Biochemist: The target is a DUF86 domain-containing protein from the Microgenomates group.

Target sequence: MLDRGMIDKRITKIQQELRYLEDFQDFTFDDVAKDYKTHHVVERIIEVVVGYAIDINQHLIVEQGKGNLPFDFKESFLLLEGLGIYPKEFAEKISKSVGLRNILVHGYTKLDEKKFYSSIKDCYRDYTQYCRYIIDYLKKTS

Starting binder, the first parent: SESEEIALQLARAFERGEFIEDMLPFYPIDVLEEFIEAFERHGLTEEAEAARRALARARREAAQ

Backbone model:
């Protein structure tokens, strides 16, 4: 049985965090990469967003997938396509955010800085759409 | 070297059950080559293979 309260609370939190991330969309690549405080804020935002989405994914897979267990966090995003929540292209795109979250949490140097920060912009766009897909799915299953 | 330090940090993350292959696409080709050398020096075969897959993908993308 779906816990709609849990999902709604996490969607609300994701949307709140995305509003904070919006403030960084006009920052240059160097503004984010070279300012320790800005980097830390962006890291925290993305960690929360991806973490709460994983919680939602795992809940949906267990309750709607009839006992399938997620193997890893990336797979949790890919399996939602099989539930009809969003198309394959979106599943593949948003699943890459797990790698971004892991990079941010571990704080590694020598990254491809352009690829890293384009992924931050992609994350804002993709998680905005993710919330819409989840909300629409819950409406269809009410 | 700095690359060796990062490679060992990735290996420790792997021992904790983290899937490092998702992180490797964020490193440039020359760094991935350095990671592979470091993993091999330390006998970290699975990590070296993951880095080789990421390197092959990065090289295909650069050739397009």
């Amino acid at each position: 049985m779906l816990d709609r309260g849990m999902i709604d609370k996490r969607i609300t939190k994701i949307q709140q965090e995305l509003r904070y991330l919006e403030d960084f969309q006009d920052f240059t690549f160097d503004d984010v990469a070279k300012d320790y405080k800005t980097h830390h804020v962006v890291e925290r935002i993305i960690e929360v967003v991806v973490g709460y989405a994983i919680d939602i994914n795992q809940h949906l897979i267990v309750e709607q997938g009839k006992g399938n267990l997620p193997f890893d966090f990336k797979e949790s995003f890919l399996l939602l396509e099989g539930l009809g929540i969003y198309p394959k292209e979106f599943a593949e795109k948003i699943s890459k955010s797990v790698g971004l979250r892991n990079i941010l949490v571990h704080g590694y140097t020598k990254l491809d800085e352009k690829k890293f920060y384009s992924s931050i912009k992609d994350c804002y766009r993709d998680y905005t759409q993710y919330c819409r897909y989840i909300i629409d799915y819950l409406k269809k299953t009410s | 070297s700095e690359s060796e330090e990062i490679a060992l940090q990735l290996a420790r993350a792997f021992e904790r059950g983290e899937f490092i292959e998702d992180m490797l696409p964020f490193y440039p080709i020359d760094v991935l080559e350095e990671f592979i050398e470091a993993f091999e020096r330390h006998g970290l075969t699975e990590e070296a293979e993951a880095a080789r897959r990421a390197l092959a993908r990065a090289r295909r993308e650069a050739a397009q």

Nobody has measured binding here; the structures and the effects of every replacement alike are computed by a structure prediction model.

Does the E to Y variant at position 2 enhance binding of the binder to the target?

Structural biologist: No, it is predicted to reduce binding, so the parent stays as it is. Position 2 is at the start of the binder's first helix. In the parent, E2 hydrogen-bonds to the target's T109 and lies against the target's K110. The model cannot place Y2 with confidence, so its new contacts are unknown. One likely reason for the loss is charge: glutamate is negative and suits a lysine neighbor, whereas tyrosine is neutral.

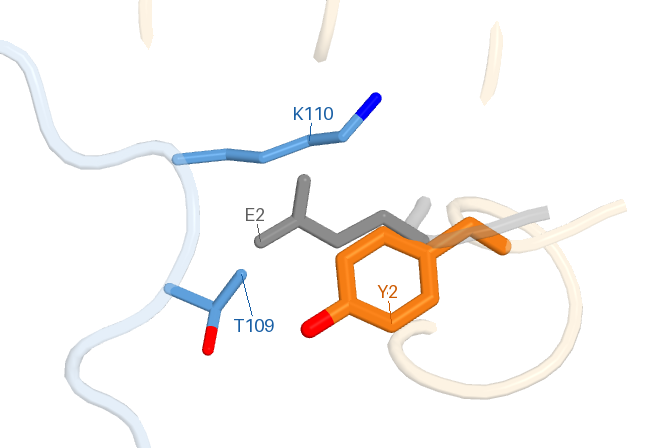
The E to Y replacement at position 2, with the old side chain in gray, the new one in orange, and the target's T109 and K110 in blue. Here and below, any dashes link polar atoms that lie close in one sampled model; the text follows the consensus of the predictions, so the two can differ.

Biochemist: Briefly: E to D at position 2, M to L at position 23 and Y to V at position 27, all together, and binding?

Structural biologist: Impairs it, and by a large margin in the predictions. The parent is kept. Besides E2, this trial alters M23, in the second helix, which rests on the target's N102, I103 and H106, and Y27, in the loop after that helix, which covers I103, K110 and L111. None of the three new side chains has a reliable modelled position. All three are shorter than the ones they replace, so lost reach may be the problem, but the trial cannot say which replacement does the harm.

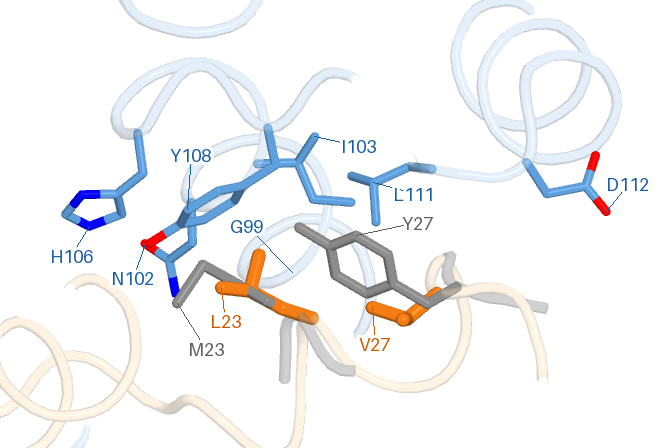
The M to L and Y to V replacements at positions 23 and 27, drawn with the target's G99, N102, I103, H106, Y108, L111 and D112.

Biochemist: How would F to L at position 26 change the binder's engagement with the target?

Structural biologist: It leaves predicted engagement about unchanged, and the replacement is not carried forward. F26 is in the second helix, with its ring against the target's G99, L100, I103, F116 and S119. L26 gives up those contacts and touches K115 instead, while the backbone hydrogen bond to D112 survives. The binder also shifts on the target: M23 loses N102 and I103, while I6 gains G107, I20 gains G99 and D22 gains K96. Those gains may offset the losses.

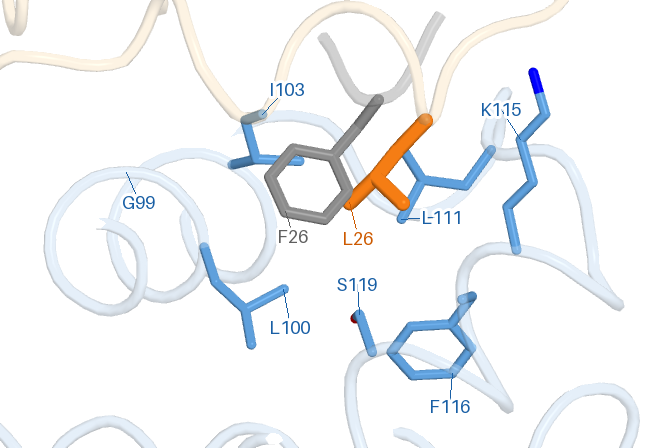
The F to L replacement at position 26, with the target's G99, L100, I103, L111, K115, F116 and S119.

Biochemist: Does the variant with E to S at position 18, Y to L at position 27 and P to K at position 28 enhance binding of the binder to the target?

Structural biologist: No, the prediction is reduced binding, and the parent remains. E18, in the loop before the second helix, hydrogen-bonds to the target's H106. Y27 covers I103, K110 and L111, and its neighbor P28 sits against D112. The model is unsure where any of the new side chains goes. Leucine is greasy but lacks tyrosine's aromatic ring, which may matter beside this surface. Still, three changes arrive together, and none can be singled out.

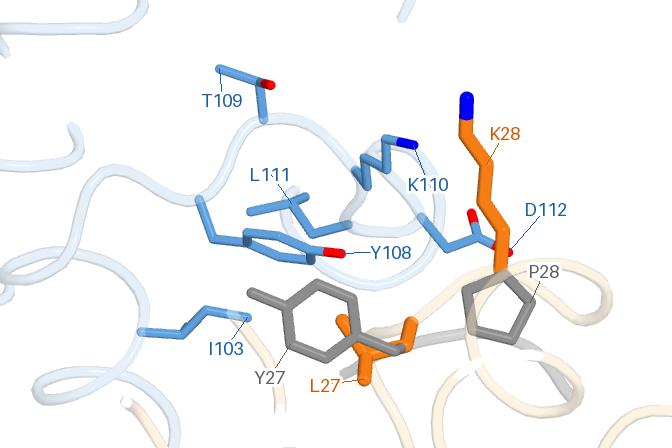
The Y to L and P to K replacements at positions 27 and 28, with the target's I103, Y108, T109, K110, L111 and D112.

Biochemist: Briefly: P to D at position 25 and binding?

Structural biologist: Improves it, according to the predictions, and D25 joins the parent. Position 25 is in the second helix, where the residue's backbone hydrogen-bonds to the target's K115 both before and after. The new part is a negative charge near a lysine, which plausibly helps, although the model lists no salt bridge. Around it, M23 gains G99 and Y108 and I20 gains V98, while F26 loses G99 and Y27 loses I103.

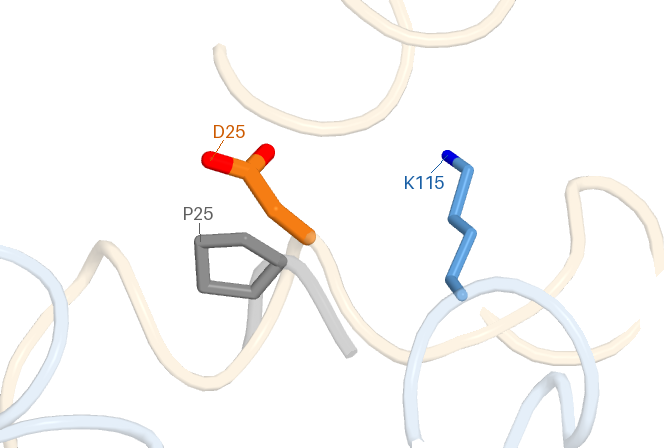
The P to D replacement at position 25, with the target's K115.

Biochemist: Now with D25 in the parent, how would M to F at position 23 change the binder's engagement with the target?

Structural biologist: It weakens predicted engagement, so M23 stays. In this parent, M23 touches the target's G99, N102, I103 and Y108. F23 keeps the first three but loses Y108. Nearby, F19 gains K74 and I20 loses V98. A rigid ring may fit this spot less easily than methionine's flexible chain.

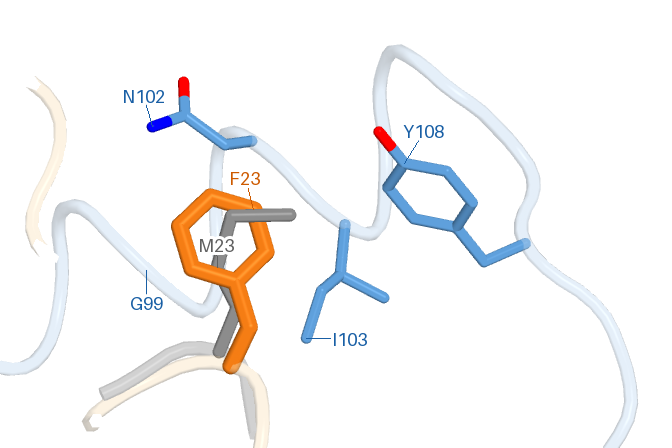
The M to F replacement at position 23, with the target's G99, N102, I103 and Y108.

Biochemist: Does the I to E variant at position 29 enhance binding of the binder to the target?

Structural biologist: No, predicted binding is essentially unaltered, and the parent keeps I29. This residue is at the start of the third helix and has no lasting contact with the target, either as isoleucine or as glutamate. Swapping a greasy side chain for a charged one therefore changes little at the interface, which fits the flat result.

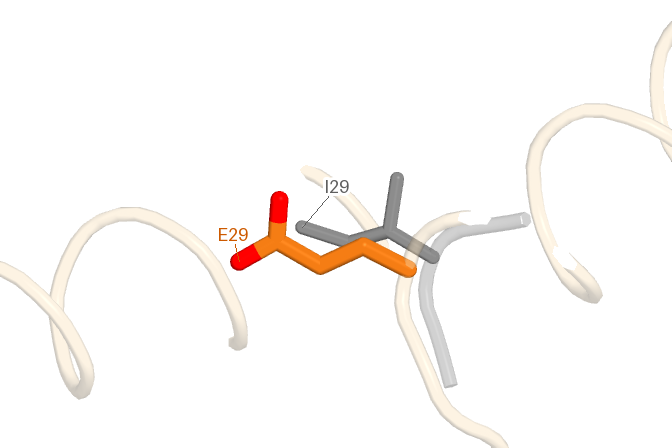
The I to E replacement at position 29, where no target residue is close enough to be drawn.

Biochemist: Briefly: Q to I at position 9 and binding?

Structural biologist: Impairs it, by the model's estimate; the parent holds. Q9 is in the first helix and lies against the target's Y108. I9 touches the same tyrosine, so the contact list does not explain the loss. Isoleucine does lack glutamine's polar group, and this position may prefer a side chain that can hydrogen-bond.

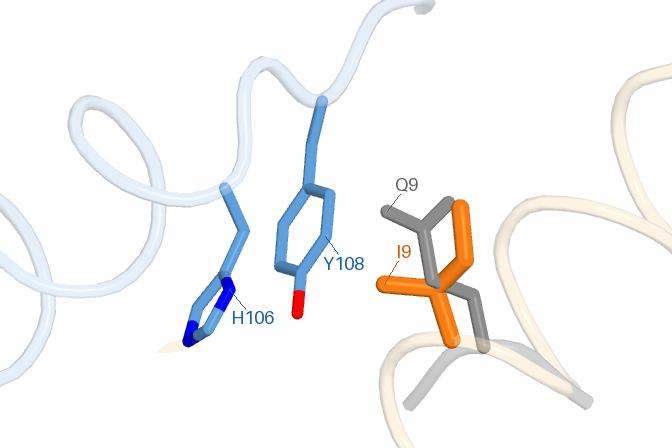
The Q to I replacement at position 9, with the target's H106 and Y108.

Biochemist: How would M to Y at position 23 change the binder's engagement with the target?

Structural biologist: It is expected to weaken engagement, and methionine is retained. Y23 keeps all four of M23's contacts, with G99, N102, I103 and Y108, and even adds a hydrogen bond to N102. As with phenylalanine, F19 gains K74 and I20 loses V98. The extra bond evidently does not pay for the change, and the bulk of an aromatic ring is again a possible cause.

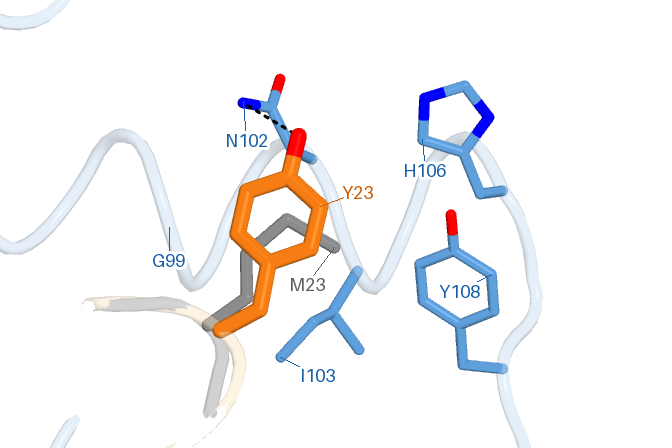
The M to Y replacement at position 23, with the target's G99, N102, I103, H106 and Y108.

Biochemist: Does the F to W variant at position 26 enhance binding of the binder to the target?

Structural biologist: No, it is predicted to reduce binding, and the parent goes on with F26. W26 keeps the contacts with the target's L100, I103, F116 and S119 and the backbone hydrogen bond to D112, and it adds K115. More contact does not bring a better result here. Tryptophan is the larger side chain, so crowding is a reasonable guess.

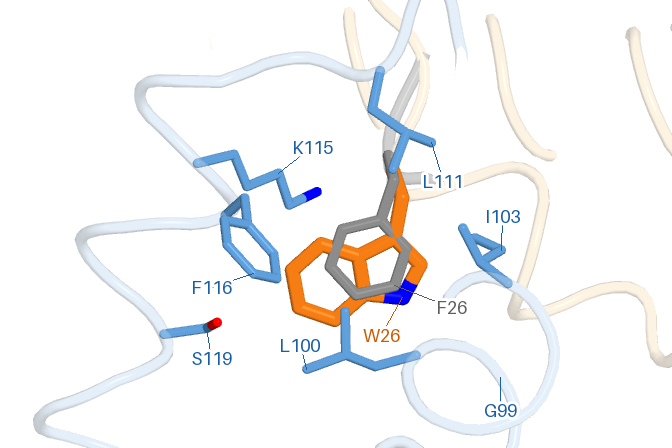
The F to W replacement at position 26, with the target's G99, L100, I103, L111, K115, F116 and S119.

Biochemist: Briefly: Y to S at position 27 and binding?

Structural biologist: Impairs it severely in the predictions, and the parent is unchanged. Y27 lies over the target's K110 and L111. Serine is small and polar, and the model finds no dependable position for it. Since this is the only replacement, the loss belongs to position 27 itself: the site seems to need a large side chain with greasy surface.

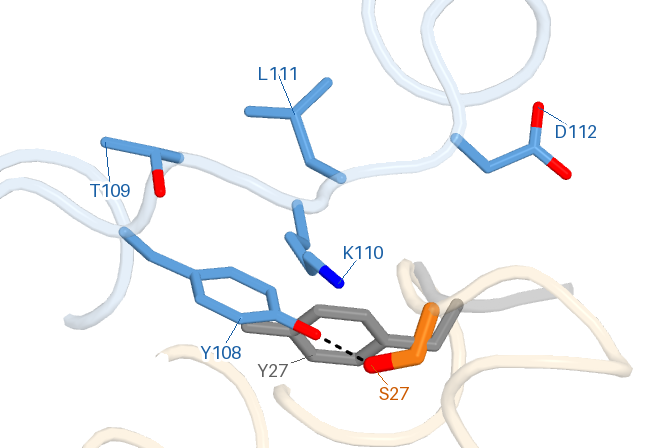
The Y to S replacement at position 27, with the target's Y108, T109, K110, L111 and D112.

Biochemist: How would S to A at position 3 change the binder's engagement with the target?

Structural biologist: It leaves the predicted engagement about the same, so S3 remains. S3, in the first helix, hydrogen-bonds to the target's K110; A3 only rests against that lysine. E34 loses its salt bridge with K110 and I20 loses V98, while F19 gains K74 and Y27 gains I103. These small trades may roughly cancel, which would make the serine's hydrogen bond dispensable.

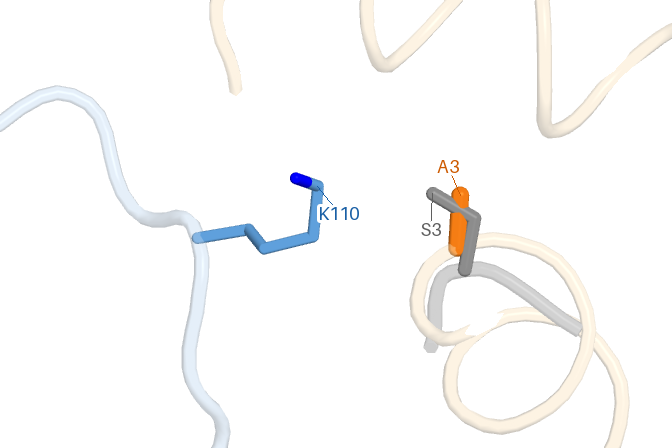
The S to A replacement at position 3, with the target's K110.

Biochemist: Does the Y to F variant at position 27 enhance binding of the binder to the target?

Structural biologist: Yes, it is predicted to enhance binding, and F27 enters the parent beside D25. The ring remains but the hydroxyl goes. Y27 touches the target's K110 and L111; F27 keeps L111, gains I103 and Y108, and gives up K110. A less polar ring probably suits these largely greasy neighbors better.

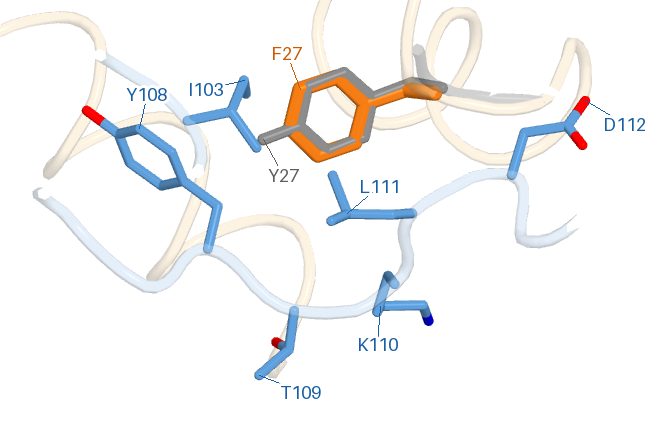
The Y to F replacement at position 27, with the target's I103, Y108, T109, K110, L111 and D112.

Biochemist: Briefly: Q to K at position 9 and binding?

Structural biologist: No real effect is predicted, and the parent keeps Q9. K9 still lies against the target's Y108, and its side chain adds a hydrogen bond to the backbone of H106. F27 also regains K110. The contacts look slightly richer, yet they do not translate into a predicted gain. Lysine does at least keep the position polar.

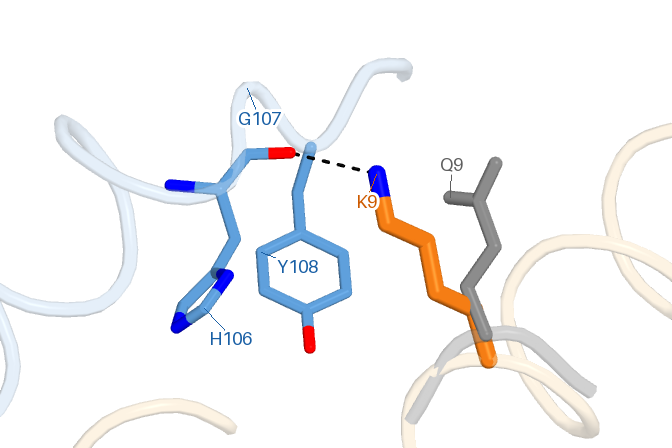
The Q to K replacement at position 9, with the target's H106, G107 and Y108.

Biochemist: How would M to R at position 23 change the binder's engagement with the target?

Structural biologist: It leaves engagement about unchanged in the model, so M23 is kept. R23 loses G99 and I103 but stays against N102 and Y108, and it hydrogen-bonds to Y108. F26 gains G99 and F27 gains K110, while E18's backbone loses its hydrogen bond to N102 and I20 loses V98. Arginine is long and flexible like methionine, which may be why it is tolerated.

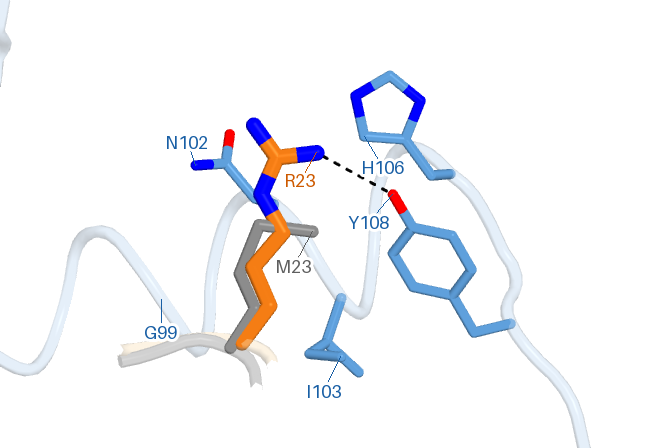
The M to R replacement at position 23, with the target's G99, N102, I103, H106 and Y108.

Biochemist: Does the L to I variant at position 10 enhance binding of the binder to the target?

Structural biologist: No, predicted binding is about unaltered, and the parent stands. L10, in the first helix, touches the target's Y108, and I10 does the same. The two side chains are equal in size and similarly greasy, so a flat result is unsurprising. Q9 gains a hydrogen bond to the backbone of H106, and I20 gains G99 and N102, without visible benefit.

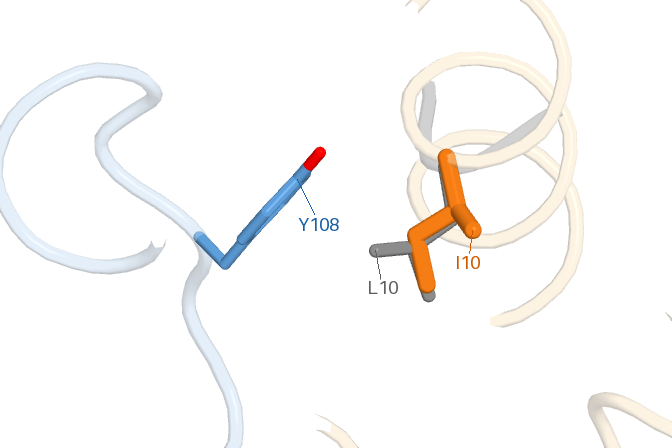
The L to I replacement at position 10, with the target's Y108.

Biochemist: Briefly: Q to K at position 9, F to L at position 26 and H to F at position 42, all together, and binding?

Structural biologist: Improves it, the model predicts, and all three enter the parent. K9 hydrogen-bonds to the backbone of the target's H106 and lies against H106 and Y108. L26 keeps L100, I103 and the backbone hydrogen bond to D112, gains K115, and drops F116 and S119. Position 42, in the third helix, has no steady contact with the target before or after. I6 loses T109, and D25's backbone loses its bond to K115. The contacts do not show which replacement earns the gain.

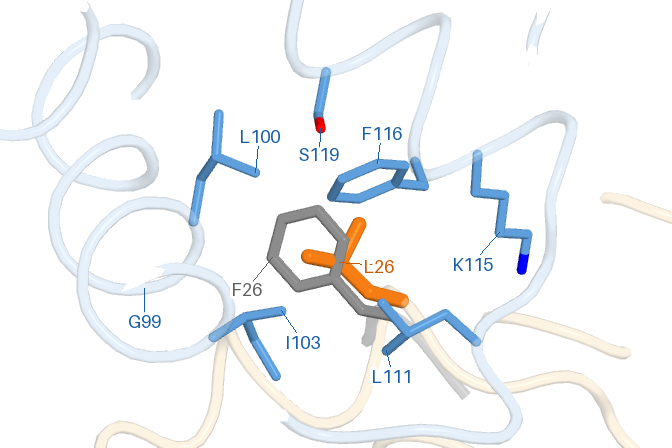
The F to L replacement at position 26, with the target's G99, L100, I103, L111, K115, F116 and S119.

Biochemist: How would L back to F at position 26 change the binder's engagement with the target, with K9 and F42 kept?

Structural biologist: It is predicted to weaken engagement, so L26 stays. F26 recovers F116 and S119, keeps L100, I103 and the bond to D112, and loses K115. This isolates position 26: in this parent, leucine contributes to the predicted gain. Its smaller size may fit better, even with fewer greasy neighbors. The shares of K9 and F42 remain unresolved.

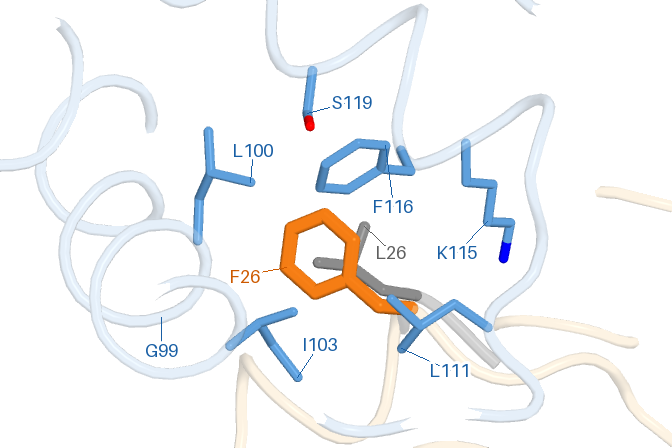
The L to F replacement at position 26, with the target's G99, L100, I103, L111, K115, F116 and S119.

Biochemist: Which design is the overall best, then?

Structural biologist: It is the parent carrying K9, D25, L26, F27 and F42, predicted to bind far better than the starting binder.

Final binder: SESEEIALKLARAFERGEFIEDMLDLFPIDVLEEFIEAFERFGLTEEAEAARRALARARREAAQ

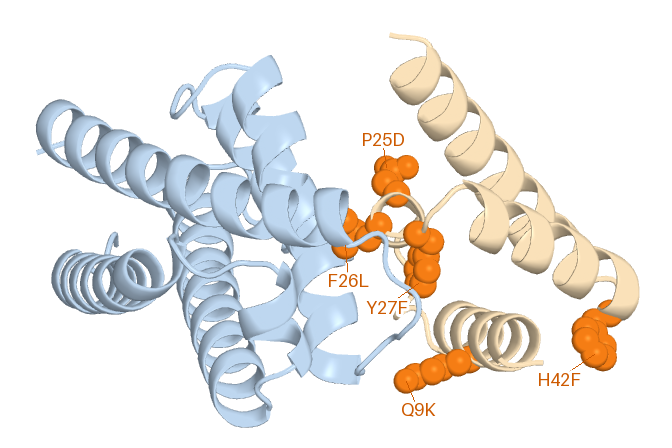
The whole final complex, with the target in pale blue, the binder in pale orange, and the side chains that differ from the start as orange spheres.

Biochemist: What does this target want from a binder?

Structural biologist: The predictions favor a greasy center with polar and acidic residues around it. Position 27 matters most clearly: it wants an aromatic side chain over the target's I103, Y108 and L111, with phenylalanine preferred to tyrosine. Serine is strongly disfavored, and valine and leucine appear only in losing combinations.

Position 26 wants a medium-sized greasy side chain against L100 and I103. Leucine is neutral in the starting binder but better than phenylalanine in the final one; tryptophan is disfavored. Position 23 suits a long, flexible side chain near N102 and Y108: methionine serves, arginine is tolerated, and aromatic rings are best avoided.

Around that center, the target's lysines favor acids. Aspartate at position 25, near K115, is predicted to help, and glutamate at position 2, beside T109 and K110, is better kept than replaced by tyrosine. D22 and E34 form modelled salt bridges with K74 and K110, though neither is tested by replacement. Position 9 should stay polar near H106 and Y108; isoleucine is disfavored, while lysine alone is neutral.

Positions 3, 10 and 29 tolerate the single changes tried. The broader caution is that added contacts do not guarantee a better prediction: tyrosine at 23 and tryptophan at 26 both gain some and still lose.